Engineer: The target is an ABM domain-containing protein: MSIVKINVLTVPAEQREVLEKRFAARAGTVDSSDGFEWFELLRPVEGTDQYLVYTRWRDEESFQAWMEGPMKAAHQHGGEGGERPKPAASGSTLWSFEVVQQAAPKNA

The starting nanobody, numbered sequentially along its chain, is: QLQLVESGGGLVQAGGSLRLSCTASGSGYDMGWFRQGPGKEREFVAVILDGGGITYYVDSVKGRFTISRDNAKNTLYLQMNSLKSEDTAVYYCAAFSPGFIDKFYWGKGTRVTVSS

Co-folded model of the target and the binder:
């Protein structure tokens, strides 16, 4: 059963362009991970001020393997043993979902 | 905990140069510079991505500023040439966790004053 992970980001205005460039440069790395299925970076237009980093994975294990790679290494260097720094771009929240239904267009 | 320490700020005459440094307590981050001028909001200056040498600059500094990094020393640099009075600001080092889920860190800043 595919799962969806959405990182919900509150992004200060001065960081929006940089965020989008950084994500564009990295789309190729996550899309080669085992169990990766889909990625979208969603810019808020109406209804919210938050960006959504949408990812879909084959299963929880494939997501956790990706999380334990580059993310764990970065955290281990930056603060595993002490007081944790407050992030400068605060407001990150991870939402987790199981995909219970999906459909594709019937006609191209 | 990631710590970022900037240095190299100071007073310089217009047309001069300065090199800013930022030492990080960890590795594996995209890194960049932001600045806040008197009475202004903080603005993006430049970013360099981890591992790729990919850089981006705000238009007002293109051709004058160069961002670089030395991964063996966990150090970020900003070479600032042809400085103008509008470059006067506190310059902040920033680090971004790679990937889609993580965090953004600031240094304390280093002051650059460009006099005419």

Analyst: All structures and binding outcomes here are predicted, not measured.

Engineer: Does the binder variant L49→S + F104→M lose affinity for the target?

Analyst: The start, our reference, has no reliable pose, so its contacts are unknown. Yes, predicted affinity is lost. The variant is also unplaced, leaving the cause open.

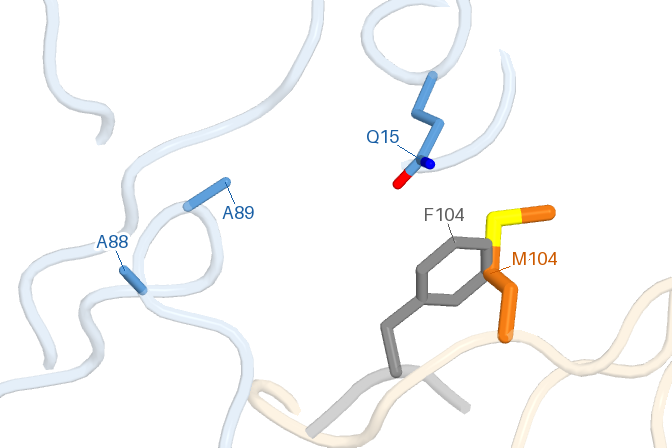
Binder swap F104→M, old side chain gray and new orange, with target Q15, A88 and A89 in blue. Dashes in these pictures mark polar contacts in a single prediction; a bond that most other predictions lack is treated as absent in the text.

Engineer: Does G26→A + L49→E hold on more tightly?

Analyst: Seemingly not; its modelled grip loosens. Both designs so far replace L49 with something polar, but neither isolates that swap or gives a trustworthy pose.

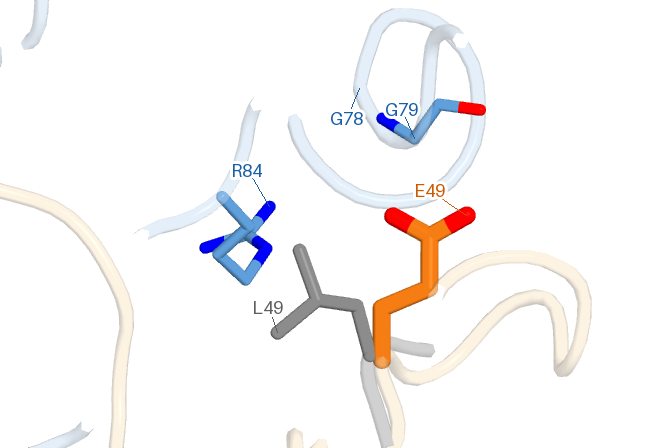
L49→E with target G78, G79 and R84, the old binder overlaid on the new pose.

Engineer: Tell me whether F96→K + F104→I binds better or worse than the reference.

Analyst: Worse, by prediction. Two aromatic rings go, but without dependable contacts I cannot blame either.

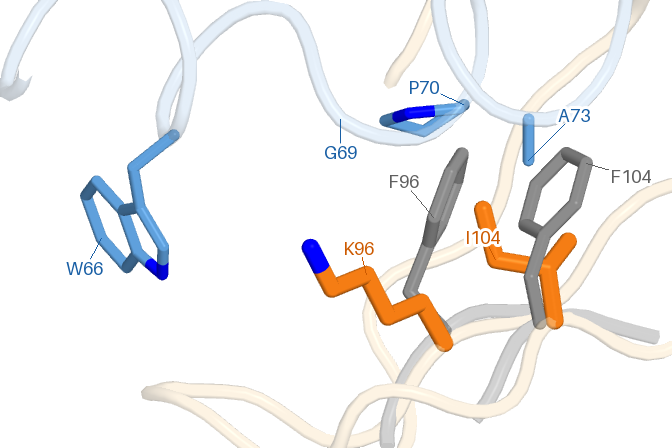
F96→K + F104→I with target W66, P70 and A73, the old binder overlaid on the new pose.

Engineer: Does F96→H + F104→L lose affinity?

Analyst: Yes, computed affinity falls. The placement remains too uncertain to explain why.

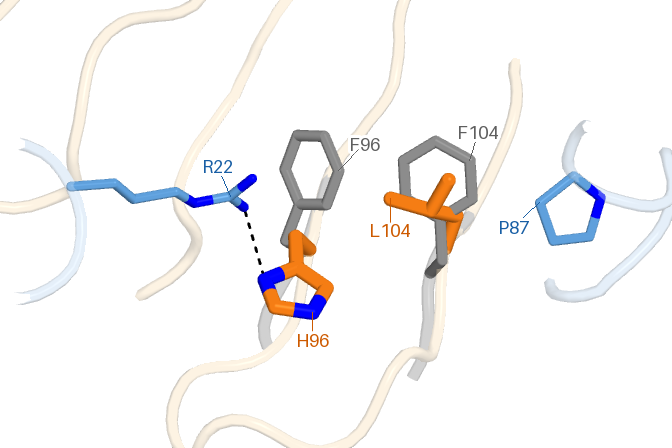
F96→H + F104→L with target R22 and P87, the old binder overlaid on the new pose.

Engineer: Does K103→R + F104→Y grip more tightly?

Analyst: Seemingly not; its predicted grip stays similar. The swaps conserve charge and aromatic character, and the pose stays unresolved. The start remains the reference.

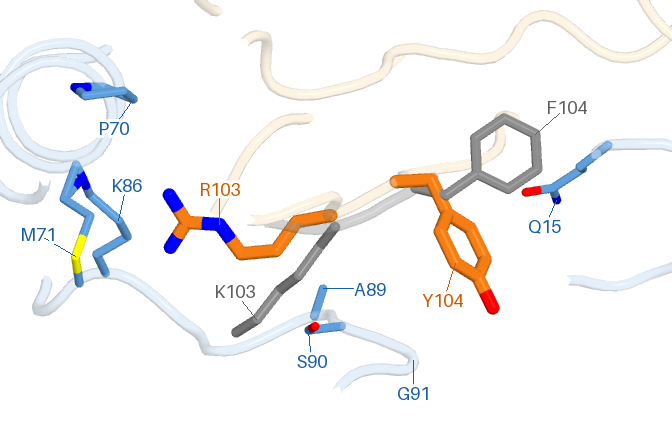
K103→R + F104→Y with target Q15, M71, K86 and S90.

Engineer: Is binding better or worse with S97→P + I101→T?

Analyst: Neither old residue has assignable contacts. Predicted binding is far better, and this becomes the reference. A credible pose emerges: P97's backbone hydrogen-bonds to target R22, while T101 grazes target L9, L19 and S92. Proline may stiffen the loop into a binding shape, though either swap could contribute.

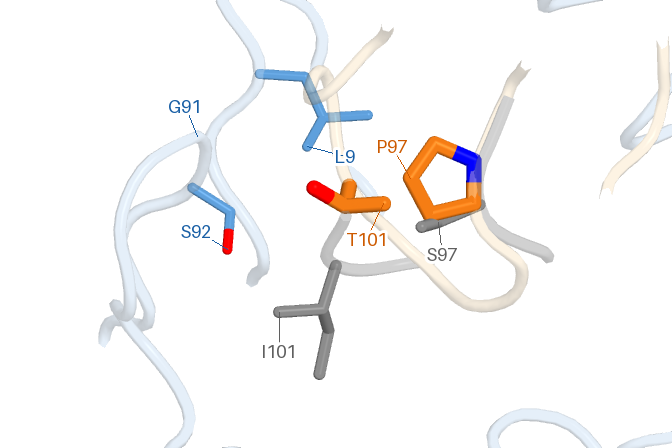
S97→P + I101→T with target L9, G91 and S92, the old binder overlaid on the new pose.

Engineer: Does D30→N + P97→Q cost affinity?

Analyst: D30 rests against target R22 and forms salt bridges with R22 and R26; P97 supplies that backbone bond. Yes, predicted affinity drops sharply, and no reliable pose remains. Losing the negative charge, the loop's rigidity or both could explain it.

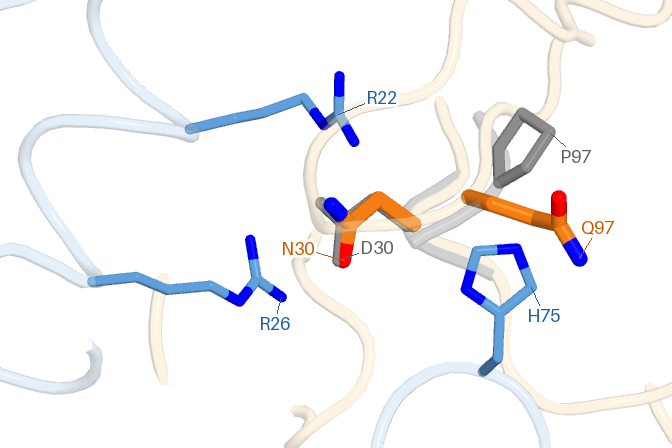
D30→N + P97→Q overlaid on the earlier pose, with target R22, R26 and H75.

Engineer: Does D30→W + P98→F hold tighter?

Analyst: D30 pairs with those arginines, and P98 sits against target A74. Seemingly not; the modelled grip loosens greatly and the pose becomes uncertain. Bulky rings cannot replace salt bridges and may crowd the site.

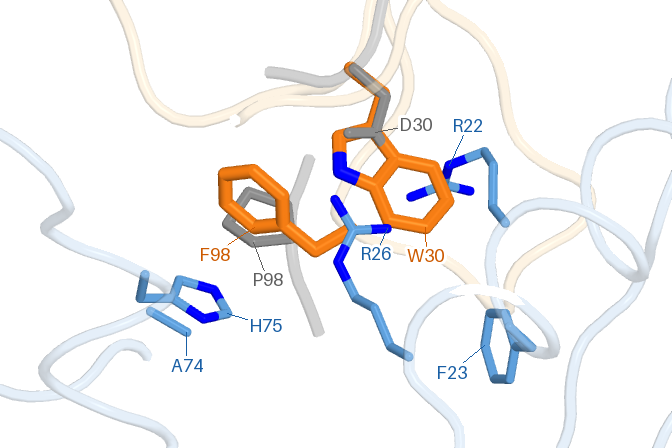
D30→W + P98→F overlaid on the earlier pose, with target R22, R26 and A74.

Engineer: Does Y56→F + F104→V leave binding better or worse?

Analyst: Y56 lies against target K21, and F104 against target P12 and Q15. Better, as predicted, making this the reference. F56 keeps the K21 contact, V104 just brushes Q15, and binder R42 gains a salt bridge to target E14. A smaller residue at 104 may let the binder settle differently, but the swaps' effects are not separated.

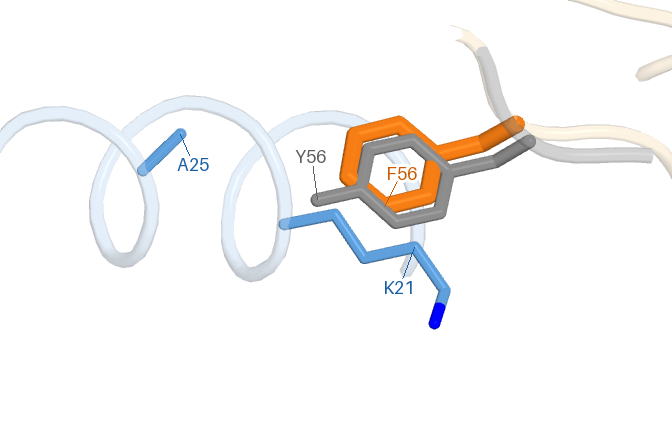
Y56→F with target K21 and A25.

Engineer: Does G28→T + D102→F lose affinity?

Analyst: G28 grazes target H77; D102 contacts target L9 and T10, hydrogen-bonding to T10's backbone. Yes, the predicted loss is large. T28 finds no steady partner, and F102 spreads across target L9, V11, P12, Q15 and L19. The pose shifts, with binder F100 trading target N7 for V30. Added hydrophobic contact apparently cannot replace a well-placed hydrogen bond.

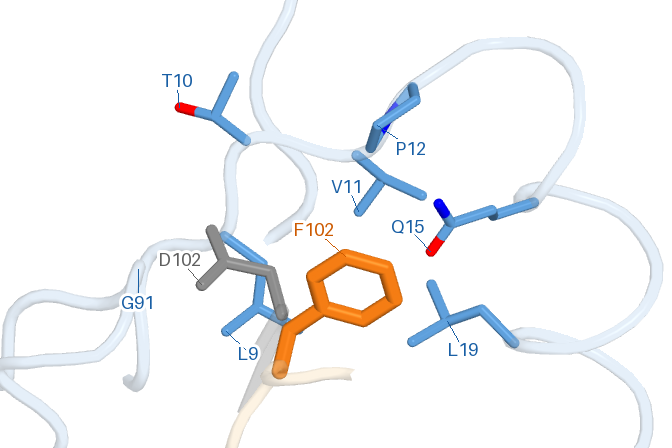
D102→F with target L9, T10, V11 and Q15.

Engineer: Does V47→W + D50→S hold on more tightly?

Analyst: V47 meets target V18, while D50 skims target R26 and H77. Seemingly not; its computed grip is far looser. W47 reaches V18 and target R22, and S50 hydrogen-bonds to R26. However, binder D30 and L49 stop packing against R22, and D102 against target T10. Tryptophan may displace its neighbours.

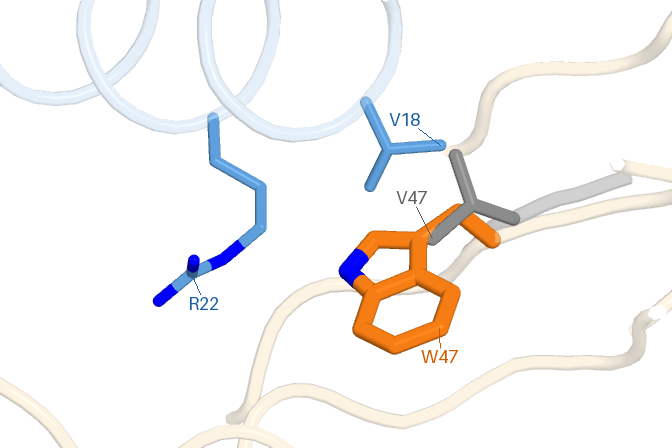
V47→W with target V18 and R22.

Engineer: Is Y29→F + P98→L better or worse than the reference?

Analyst: Both old residues touch target P85, and P98 also meets A74. Neither; predicted binding looks about equal, so the reference stays. F29 has no consistent contact and L98 only grazes target R26, suggesting the original packing is dispensable.

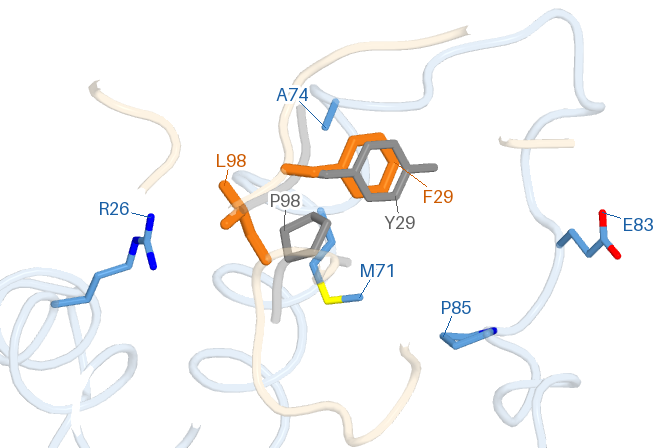
Y29→F + P98→L with target R26, A74 and P85.

Engineer: Does S27→Q + D30→E give up affinity?

Analyst: S27 hydrogen-bonds to target H77's backbone, and D30 engages target R22 and R26. Yes, predicted affinity declines. Q27 only skims the target around H77. E30 keeps both salt bridges but not the R22 packing. Binder residues 99 to 101 gain contacts while R42, P97 and P98 lose some, so the longer side chains may disturb the fit.

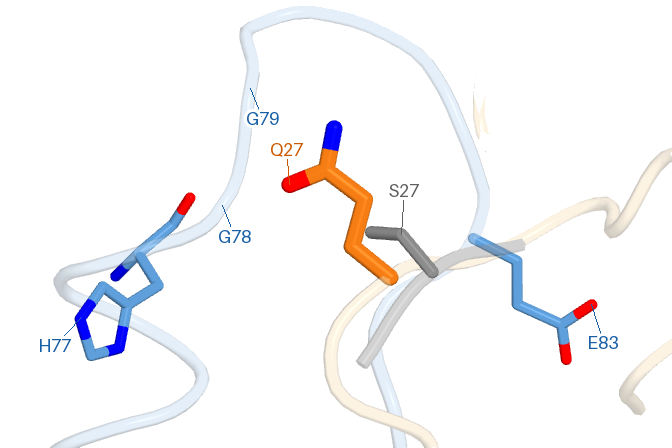
S27→Q with target H77, G78, G79 and E83.

Engineer: Does F96→Y + F100→L tighten the hold?

Analyst: F96 lies on target V18 and R22; F100 nestles among target N7, F23, F39, V53 and W66. Seemingly not; the modelled grip loosens. Y96 keeps its packing and adds a hydrogen bond to target Q15, but L100 misses F39. Leucine may underfill this largely aromatic pocket.

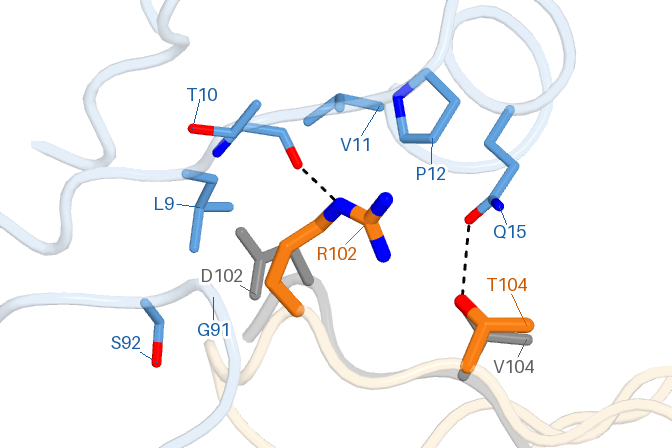
D102→R + V104→T with target L9, T10, V11 and Q15.

Engineer: That pair, D102→R + V104→T, precedes F96→Y + F100→L in the series. Does it bind better or worse than the same reference?

Analyst: D102 bonds to target T10's backbone, and V104 brushes target Q15. Far worse, by prediction. T104 packs against Q15 and hydrogen-bonds to it, and R102 lies on target L9 and V11, but the T10 bond disappears and binder F100 loses target F39. Arginine probably cannot mimic aspartate as a hydrogen-bond acceptor.

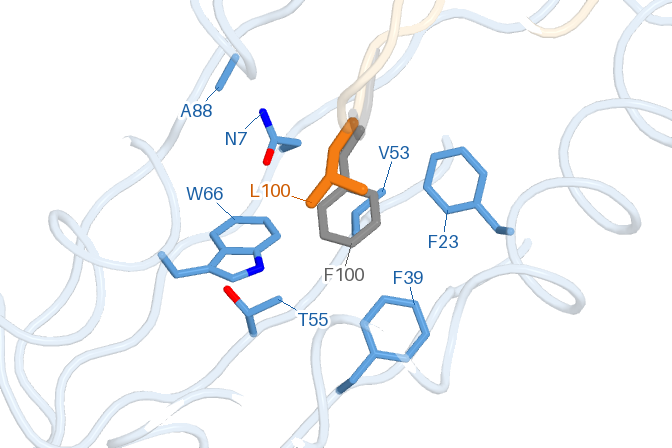
F100→L with target N7, F23, F39, V53 and W66.

Engineer: Does F96→W + P97→Y lose affinity?

Analyst: F96 covers target V18 and R22, and P97's backbone bonds to R22. Yes, predicted affinity falls steeply, leaving no dependable pose. Extra bulk or a more flexible loop could be responsible.

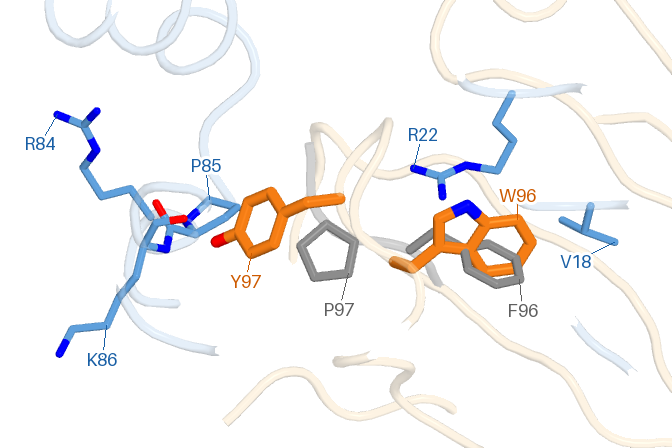
F96→W + P97→Y overlaid on the earlier pose, with target V18, R22 and P85.

Engineer: Does F56→Y + D102→G grip more tightly?

Analyst: F56 contacts target K21; D102 holds target L9 and T10. Seemingly not; its predicted grip weakens greatly. Y56 keeps K21 and adds a hydrogen bond to target E17, but G102 merely grazes L9 and Q15. The pose shifts and binder F100 loses target N7, again suggesting that D102 anchors the loop.

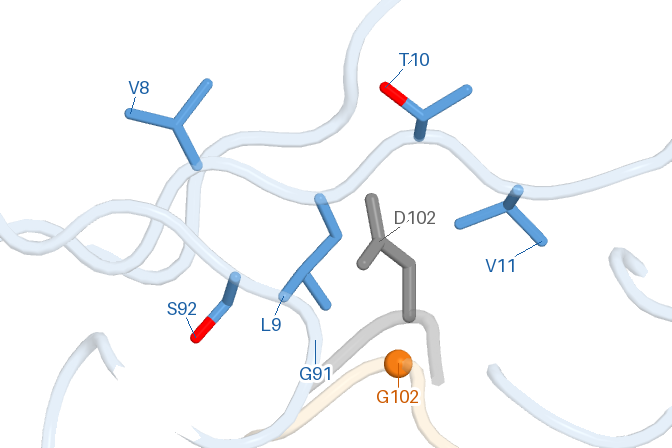
D102→G with target L9, T10 and V11.

Engineer: Tell me whether L49→I + F56→W binds better or worse.

Analyst: L49 rests on target R22, and F56 on target K21. Neither; computed binding is about equal, and the reference stands. Each new residue keeps that partner and adds target A25, so this helix face seems to tolerate similar hydrophobic side chains.

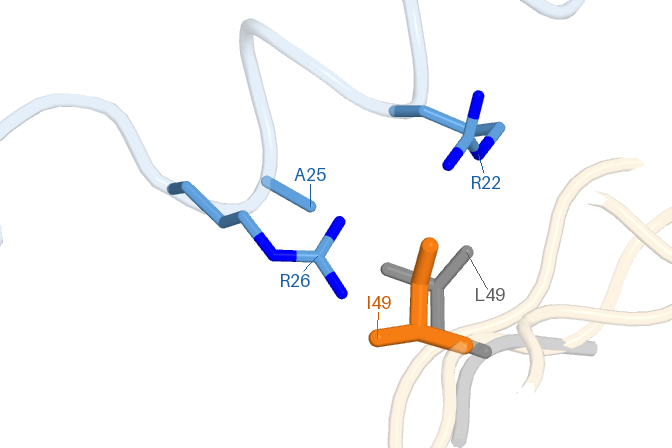
L49→I with target R22, A25 and R26.

Engineer: Does F100→P + V104→Y lose affinity?

Analyst: F100 fills the aromatic pocket, and V104 skims target Q15. Yes, much predicted affinity is lost. Y104 packs against Q15 and binder I54 gains target A25, but P100 reaches neither target F39 nor W66. A poorly filled pocket is a likely cause.

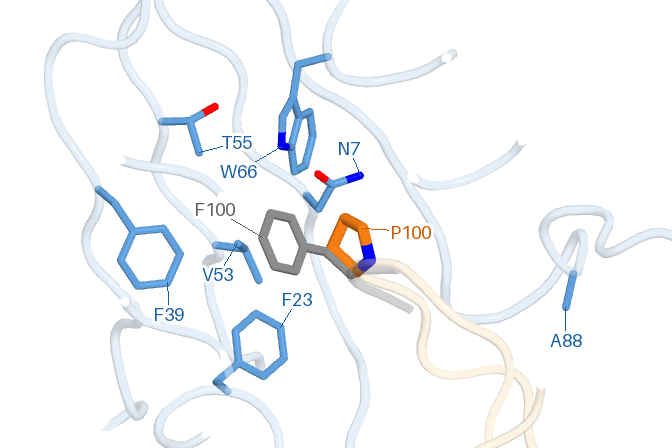
F100→P with target N7, F23, F39, V53 and W66.

Engineer: Which design is best overall?

Analyst: Y56→F + S97→P + I101→T + F104→V is predicted to bind far better than the start, with moderate confidence in its interface: QLQLVESGGGLVQAGGSLRLSCTASGSGYDMGWFRQGPGKEREFVAVILDGGGITFYVDSVKGRFTISRDNAKNTLYLQMNSLKSEDTAVYYCAAFPPGFTDKVYWGKGTRVTVSS

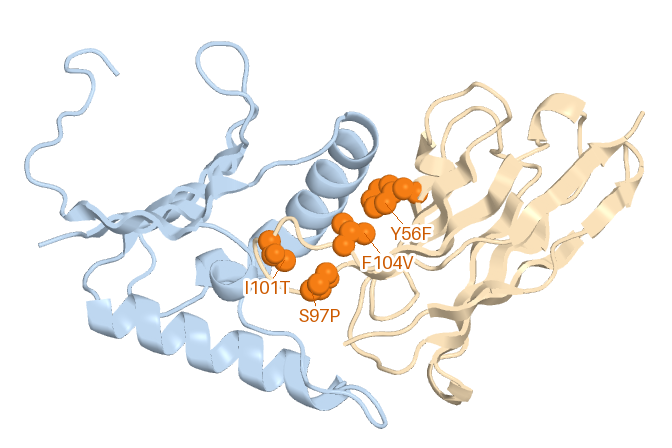
The final complex, target pale blue and binder pale orange, with side chains that differ from the start as orange spheres.

Engineer: What does this target want from a binder?

Analyst: The predictions favor a loop with proline at 97, phenylalanine at 100 filling the pocket lined by target F23, F39 and W66, and aspartate at 102 bonding to target T10's backbone. They also favor a short acid at binder 30 facing target R22 and R26, and hydrophobic residues at 47, 49, 56 and 96 along the helix bearing target V18, K21 and R22. T101 and V104 accompany the gains but touch lightly, while binder 29, 49, 56 and 98 tolerate some change.

The predictions argue against removing either aspartate, replacing P97, shrinking F100, or putting tryptophan at 47 or 96. Because the swaps come in pairs, each single-position preference is an inference.